# Fitting a nanobody to a bacterial ferredoxin

This site on a bacterial ferredoxin posed a problem of mixed chemistry. Lysines and an arginine lay among aliphatic side chains, tyrosines and glutamates, so a binder had to accommodate charged groups while covering nonpolar surface.

Target sequence: MNCNDNTAVFCDCKTTQTQEFCGNADDNIASNKKLSIELLAIDLSRCNRCIPTAKKLKKALEILRPVAQILGIELEYKETVVFSLEDAKEKALLSSPTIRINGHDTVQNVQESLCESCSSLTQNNIPIDCRDWYYKGKLYSYPPLPMLVEIILKALLNIDDLQPVSQKPLQELPANLMTYFENSLEKKSCG

Starting nanobody: EVQLVESGGGLVQPGGSLRLSCTTSTSSDDIFLMGWYRQAPGKQRELVASISDDGNAYYADSMKGRFTISRDNARNTVFLEMNNLTTEDTAVYYCNALIESEDDELEDYWGQGTQVTVSS

Co-folded model of the target and the binder:
């Protein structure tokens, strides 16, 4: 009853001993895995919440690009300005700004507060809210760099669980965004 | 201390053009938005144009088509090209920059202003 084997022997070994280990462990080149990061905002020309969010996000991506390269993961980044009520419904925008990774919203809870810069883009300065960001016990007007690094790093580490999705269009927008798009000054989407 | 240095103002005839520039002393990494405001005598300061570090420009409605804002991030400089000027454009023009403080809060910084006078 024995046979086997404390000797470090190897995979296909009915026969005794290939001195070689079983040599073709997983030689297949893995297909490129992709982490697609999208920033959706109602404005990237004036908004004091959306612009800093974009800048911090790009900085986080720059920091993590070498890590992604070592892990064999391609980082993609896209900014999307949502400029109509119909576009917002189609993109399922719940709050501005929104960060998506492989189509998944990075923060599910919507928490908002008055956004004076976005309010100024409406007729008569109607109060418009922008997304707040909660991180380690504090509420921020734009996400701090450590929060973004943490989110993206977790996504890199769990890439196999982040299958790409497309959000389903909304039938109704949240009241804040409906108010914005119904009252906005004509926007110039020149970014 | 952040400093904003404007140049390019002056006297011009109606229909003329001017190019304003503004250079900041701080790194572009901390500057989120730059722009121009103006204040005519007896009026409140109003936005003319702004531009993000990504080059996304915004213009007040009354300025569209006549004014162009641009940015040179390597030189930390913003420009306002003003064309087809009228006497209604006479004002002090102020450079503005939105800069992140050490406390992760955004603060506005202002230049001293440069006079633009449109007069025949």
């Amino acid at each position: 009853m024995n046979c086997n084997d404390n000797t470090a022997v190897f995979c296909d070994c009915k026969t005794t001993q290939t001195q070689e280990f079983c040599g073709n462990a997983d030689d297949n080149i893995a297909s490129n895995k992709k982490l697609s990061i999208e920033l959706l905002a109602i404005d990237l020309s004036r908004c004091n919440r959306c612009i800093p969010t974009a800048k911090k996000l790009k900085k986080a991506l720059e920091i993590l690009r070498p890590v992604a390269q070592i892990l064999g993961i391609e980082l993609e980044y896209k900014e999307t300005v949502v400029f109509s009520l119909e576009d917002a419904k189609e993109k399922a925008l719940l709050s501005s700004p929104t960060i998506r990774i492989n189509g998944h919203d990075t923060v599910q809870n919507v928490q908002e507060s008055l956004c004076e810069s976005c309010s100024s883009l409406t007729q008569n300065n109607i109060p418009i809210d922008c997304r707040d960001w909660y991180y380690k016990g504090k509420l921020y007007s734009y996400p701090p760099l450590p929060m973004l690094v943490e989110i993206i790093l977790k996504a890199l580490l769990n890439i196999d669980d982040l299958q790409p999705v497309s959000q389903k269009p909304l039938q109704e927008l949240p009241a804040n965004l409906m108010t914005y798009f119904e009252n906005s000054l004509e926007k110039k989407s020149c970014g | 201390e952040v400093q904003l240095v404007e140049s390019g103002g002056g006297l011009v005839q109606p229909g003329g053009s001017l190019r304003l520039s503004c250079t900041t002393s701080t790194s572009s990494d901390d500057i989120f938005l730059m722009g121009w405001y103006r204040q005519a005598p007896g009026k409140q300061r109003e936005l003319v144009a702004s531009i993000s570090d990504d080059g996304n420009a915004y213009y007040a409605d009354s300025m569209k088509g006549r004014f162009t804002i641009s940015r040179d991030n390597a030189r930390n400089t913003v420009f306002l090209e003003m064309n087809n000027l009228t006497t209604e454009d006479t004002a002090v023009y102020y450079c503005n920059a939105l800069i992140e403080s050490e406390d992760d809060e955004l603060e506005d910084y202002w230049g001293q202003g440069t006079q633009v006078t449109v007069s025949s």

All structures and outcomes here were computed predictions, untested by experiment. Numbering runs sequentially along each chain, rather than by an antibody scheme. Each variant was made from the running best, initially the starting nanobody.

## L33G+E100T+L106T

In the binder, CDR1 Leu33 lay against target Arg46. CDR3 Glu100 formed a salt bridge with target Lys56 and hydrogen-bonded to Tyr142, while Leu106 touched target Asn48, Pro52 and Tyr142. Predicted binding moved sharply downward. No reliable pose emerged, and no single substitution could be blamed.

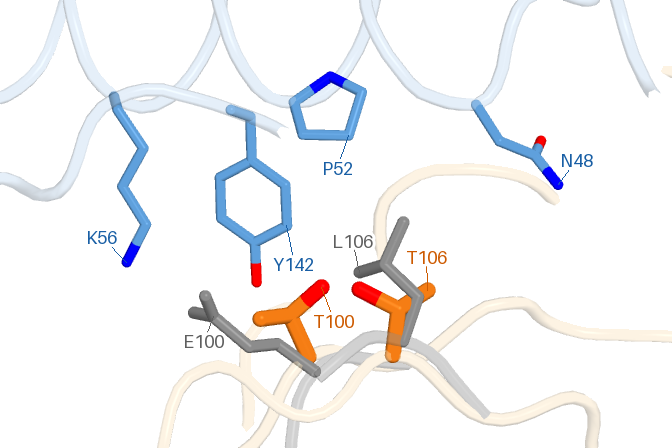
L106T and E100T are overlaid on the earlier pose near target Asn48, Pro52, Lys56 and Tyr142, with old side chains gray, new ones orange and target residues blue. Dashes in these pictures mark polar contacts in a single prediction; only those that persist from model to model count as bonds in the text.

## E100F

Here only binder Glu100, the partner of target Lys56 and Tyr142, was replaced. Modelled binding was severely impaired. The complex again could not be placed confidently, suggesting that a bulky ring was a poor replacement for a carboxylate beside lysine.

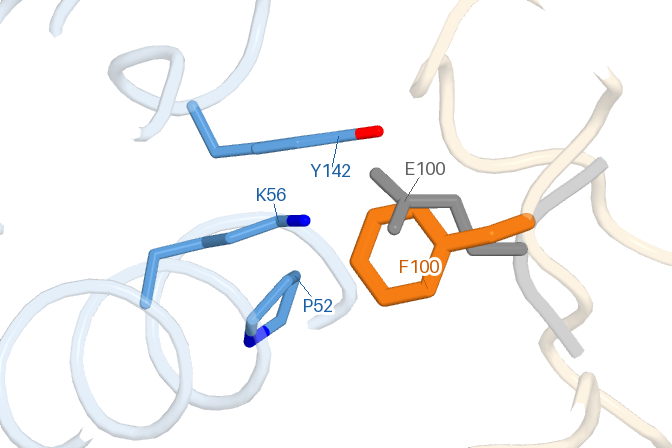
E100F is shown with target Pro52, Lys56 and Tyr142.

## F32G

Binder Phe32, in CDR1, rested on target Ile51, Pro52 and Lys55. Changing it to glycine reduced predicted binding. Gly32 made no lasting contact, the pose shifted, and CDR1 lost backbone hydrogen bonds to target Lys55. A side chain here probably helped seat the loop.

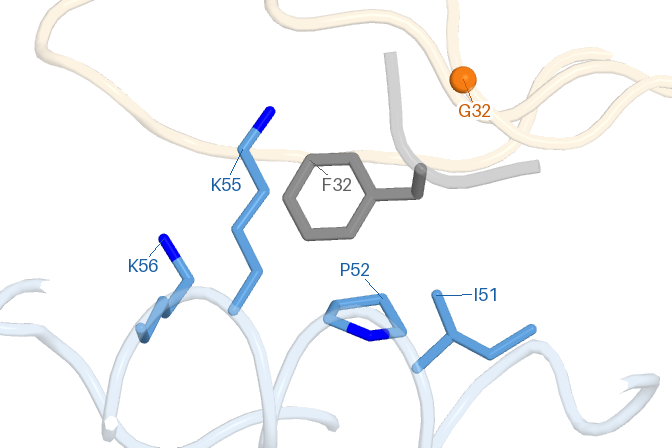
F32G is shown with target Ile51, Pro52, Lys55 and Lys56.

## D104P

Binder Asp104, in CDR3, hydrogen-bonded through its backbone to target Tyr142. With proline there, expected binding was much stronger, and this variant became the running best. Pro104 nestled against target Tyr140, Tyr142 and Pro144. Its ring likely suited that aromatic surface and may also have stiffened the loop.

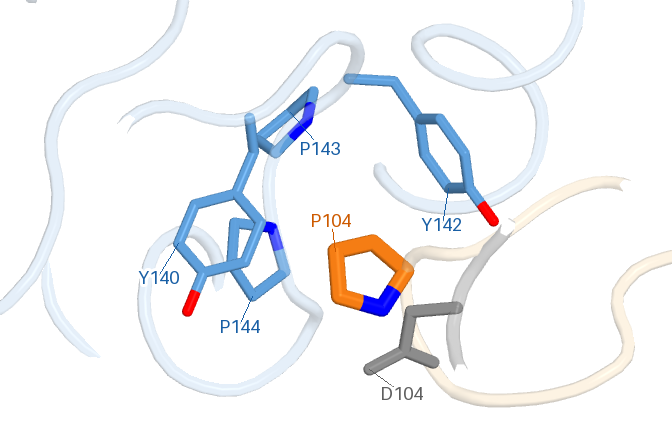
D104P is shown with target Tyr140, Tyr142, Pro143 and Pro144.

## S52T+N56R+L106P

In the binder's CDR2, Ser52 touched target Ile51, while Asn56 contacted target Ser45 and hydrogen-bonded to the Leu44 backbone. Binder Leu106 lay on target Pro52 and Tyr142. Together, the substitutions produced a predicted gain in binding and were carried forward.

Thr52 stayed on target Ile51, Pro106 stayed on Tyr142, and Arg56 formed a salt bridge with target Glu79. Binder Pro104 and Glu105 gained hydrogen bonds to target Ser141, although Glu100 lost its bond to Tyr142. Charge pairing and a reshaped CDR3 were both plausible contributors, but neither was isolated.

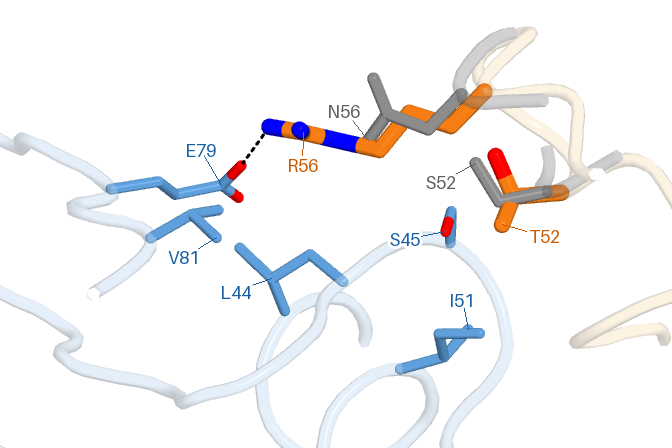
N56R and S52T are shown with target Leu44, Ser45, Ile51, Glu79 and Val81.

## E105T

Binder Glu105 hydrogen-bonded to target Ser141. After E105T, modelled binding moved neither up nor down, so glutamate stayed. Thr105 simply leaned on the serine, suggesting that the original hydrogen bond was dispensable.

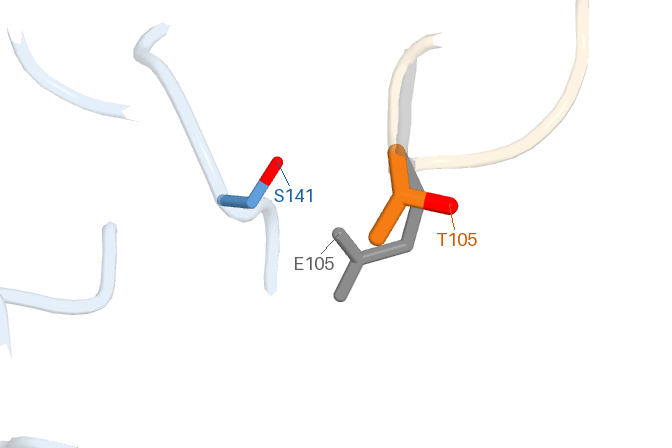
E105T is shown with target Ser141.

## S101T

Binder Ser101, in CDR3, only grazed target Tyr142. Predicted binding was preserved under S101T, which was not adopted. Threonine was equally peripheral, so its extra methyl group probably had little to engage.

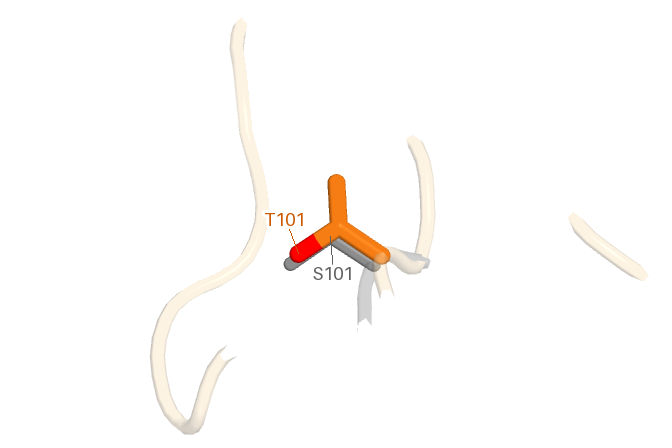
S101T is shown, with no target residue close enough to draw.

## P106N

Binder Pro106 sat against target Tyr142. Asparagine in its place reduced computed binding. Asn106 found no stable partner, the pose shifted, and CDR1 lost backbone hydrogen bonds to target Lys55. Since leucine and proline had both contacted the tyrosine, this position seemed to prefer nonpolar side chains.

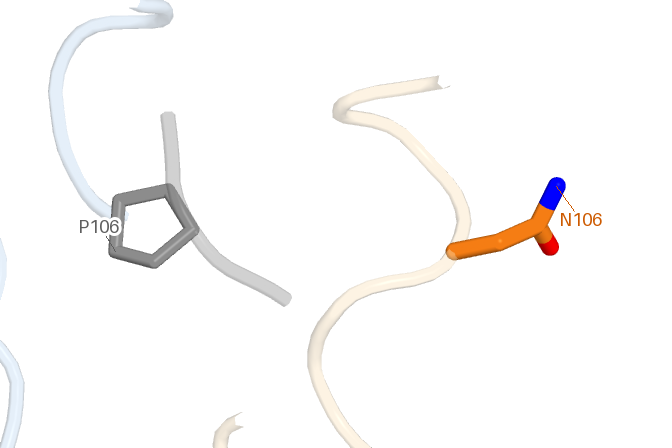
P106N is shown with the old binder overlaid on the new pose and no target residue close enough to draw.

## S50P+D54F+R56L

In the binder's CDR2, Ser50 brushed target Ser45 and Arg46. Asp54 paired with target Lys58, though near the like-charged Glu79, and Arg56 paired with Glu79. Expected binding for this variant was far weaker than the running best's, and it was discarded.

The nanobody adopted a different pose, with Phe54 on target Lys136 and Glu150, and Leu56 on target Leu153 and Leu157. Lost salt bridges or a proline-distorted strand could have been responsible.

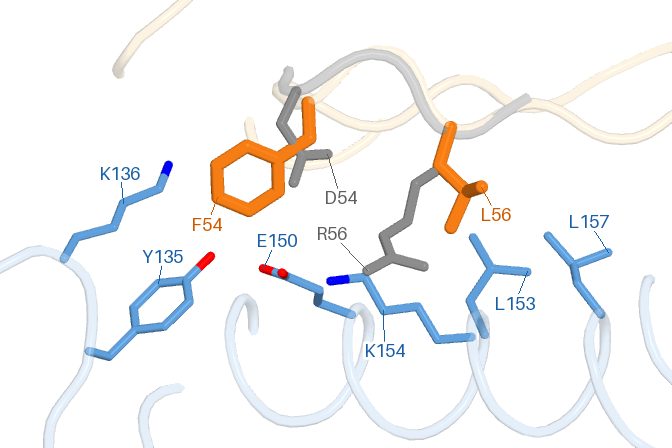
R56L and D54F are shown, with the old binder overlaid on the new pose, near target Tyr135, Lys136, Glu150, Leu153, Lys154 and Leu157.

## T52W

Binder Thr52 touched target Ile51. Introducing tryptophan produced a loss in predicted binding. Trp52 reached target Leu44, Ile51 and Ala54, but the pose shifted, breaking hydrogen bonds from CDR1 to target Lys55 and from framework Tyr37 to target Arg46. The indole was probably too large for a space that had accepted serine and threonine.

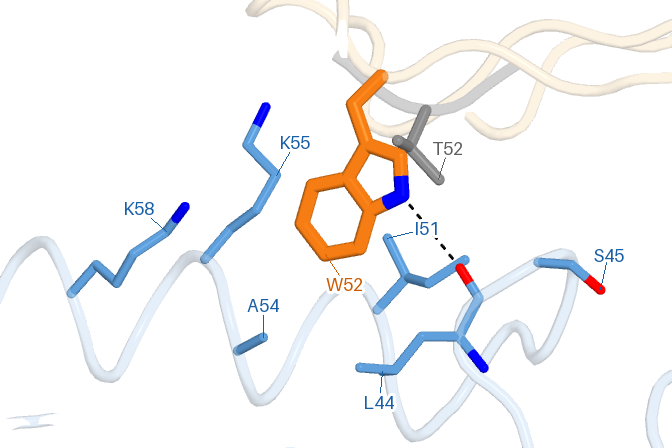
T52W is shown with target Leu44, Ser45, Ile51, Ala54, Lys55 and Lys58.

## I99V

Binder Ile99, in CDR3, had no consistent contact with the target. Modelled binding held level after I99V, and isoleucine was retained. Valine also stayed clear of the target, which likely explained the indifference.

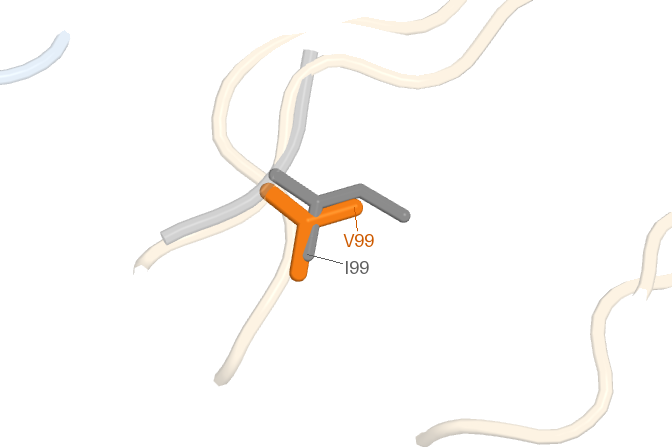
I99V is shown, with no target residue within drawing range.

## D53E

Binder Asp53, in CDR2, lay against target Lys55 and formed a salt bridge with it. Predicted binding was preserved under D53E, leaving the running best unchanged. Glu53 kept the bridge, so the extra reach apparently added little.

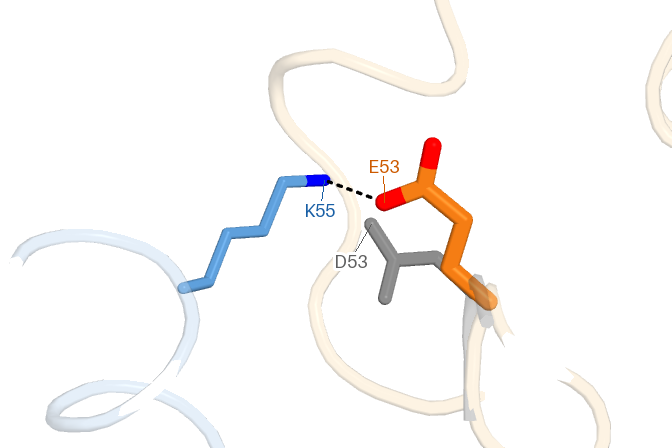
D53E is shown with target Lys55.

## E100D

Binder Glu100 still paired with target Lys56. Shortening it to aspartate did essentially nothing to computed binding, and glutamate stayed. Asp100 bridged to target Lys56 and Lys59 and hydrogen-bonded to Tyr142, without evident benefit. Set beside the phenylalanine result, this suggested that charge mattered more than exact length.

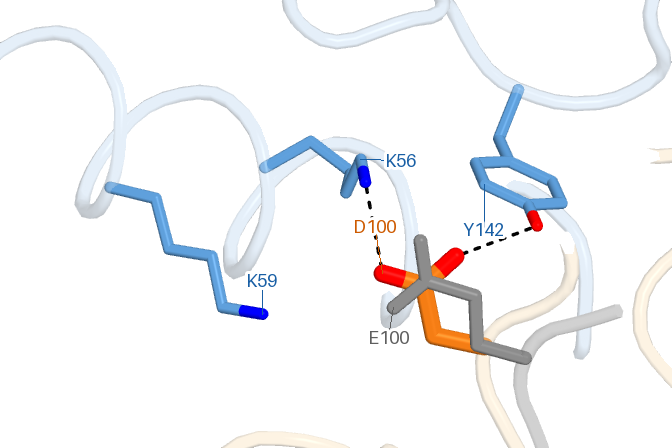
E100D is shown with target Lys56, Lys59 and Tyr142.

## F32V

Binder Phe32 now touched target Pro52, Lys55, Lys56 and Tyr142. With valine, expected binding was on par with the running best's, and phenylalanine was kept. Val32 covered target Ile51, Pro52 and Lys55, while CDR1 traded some backbone hydrogen bonds for salt bridges to target lysines. Unlike glycine, a branched hydrophobic residue seemed sufficient.

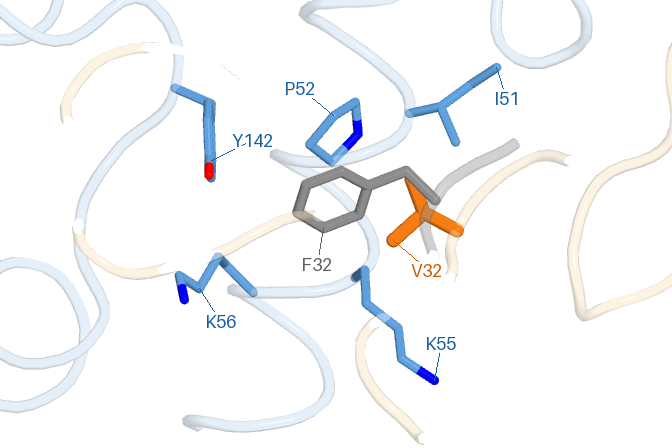
F32V is shown with target Ile51, Pro52, Lys55, Lys56 and Tyr142.

## F32A+R56T+P104Y

Binder Phe32 lay on the target's Pro52–Lys56 stretch, Arg56 paired with target Glu79, and Pro104 engaged target Tyr140 and Ser141. Replacing them together produced a predicted loss in binding, and the running best stood.

In the shifted pose, Ala32 made only glancing contact and Thr56 none that lasted, while Tyr104 spread across target Lys56, Tyr140, Tyr142 and Pro144. That packing may not have offset the losses, though the individual effects remained unresolved.

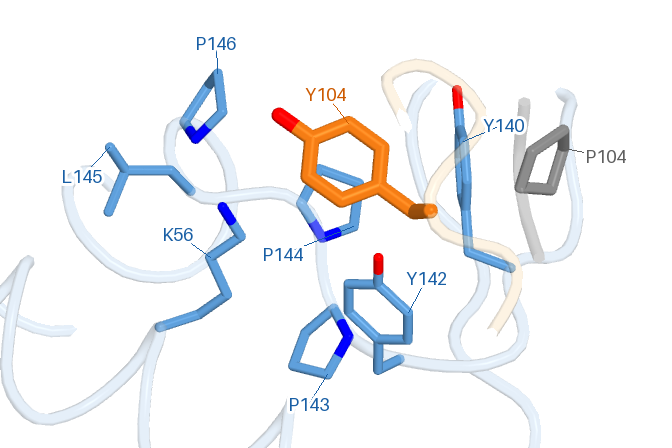
P104Y is shown with target Lys56, Tyr140, Tyr142, Pro143, Pro144, Leu145 and Pro146.

## D53Y

Binder Asp53 still held its salt bridge to target Lys55. With tyrosine there, modelled binding moved upward, giving a new running best. Tyr53 lay against target Ile51 and Lys55 and hydrogen-bonded to the Lys55 backbone and to Lys58. Binder Ser50 also gained a hydrogen bond to target Arg46. Combining nonpolar contact with hydrogen bonding probably offered more than either acidic residue had.

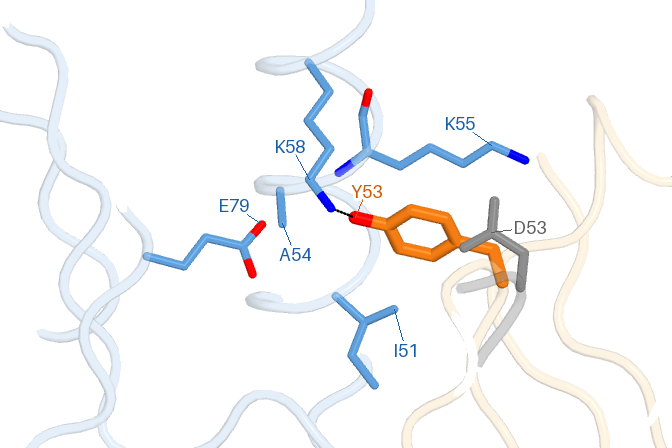
D53Y is shown with target Ile51, Ala54, Lys55, Lys58 and Glu79.

## I31L

Binder Ile31, in CDR1, hydrogen-bonded to target Lys55 through its backbone. Predicted binding was preserved under I31L, which was not adopted. Leu31 made the same bond, presumably because it did not depend on side-chain branching.

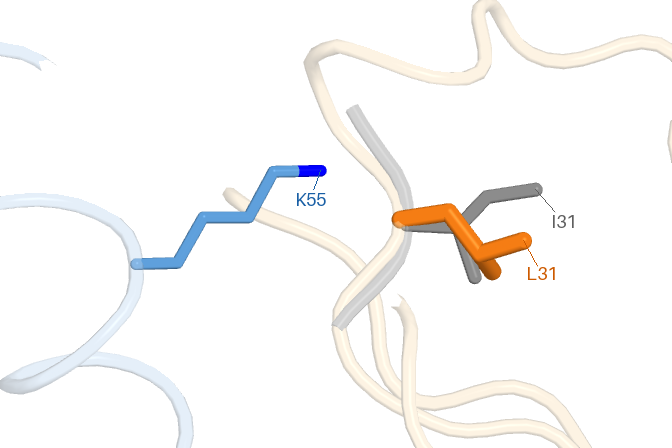
I31L is shown with target Lys55.

## The final design

The best design overall carried S52T+Y53 in CDR2 (the latter from D53Y) together with N56R+D104P+L106P. Its interface was modelled confidently, and its predicted binding was far stronger than the starting nanobody's.

Final sequence: EVQLVESGGGLVQPGGSLRLSCTTSTSSDDIFLMGWYRQAPGKQRELVASITYDGRAYYADSMKGRFTISRDNARNTVFLEMNNLTTEDTAVYYCNALIESEDPEPEDYWGQGTQVTVSS

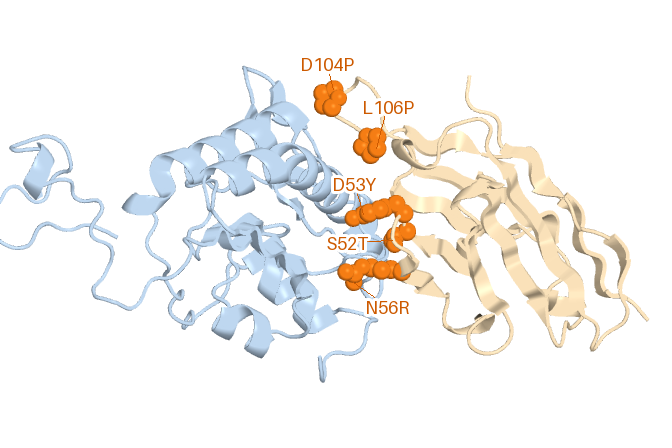
The final complex is shown with the target pale blue, the binder pale orange and side chains differing from the start as orange spheres.

## What this target wanted from a binder

The predictions favored nonpolar contact with the target's Tyr140–Tyr142 stretch, supplied by prolines at binder positions 104 and 106. Along the target's Ile51–Lys58 helix, they favored phenylalanine or valine at binder position 32, a small residue at 52, tyrosine at 53 and an acid at 100 facing target Lys56.

The best model also paired binder Asp54 with target Lys58 and binder Arg56 with target Glu79, although neither position was varied alone. CDR1 backbone hydrogen bonds held target Lys55, and binder Tyr37, Leu47, Ser50 and Tyr58 surrounded target Arg46. Conservative substitutions at binder positions 31, 99, 101 and 105 made little predicted difference.

The predictions argued against glycine at binder position 32, tryptophan at 52, phenylalanine at 100 and asparagine at 106. They favored added contact only where it left the surrounding interface seated.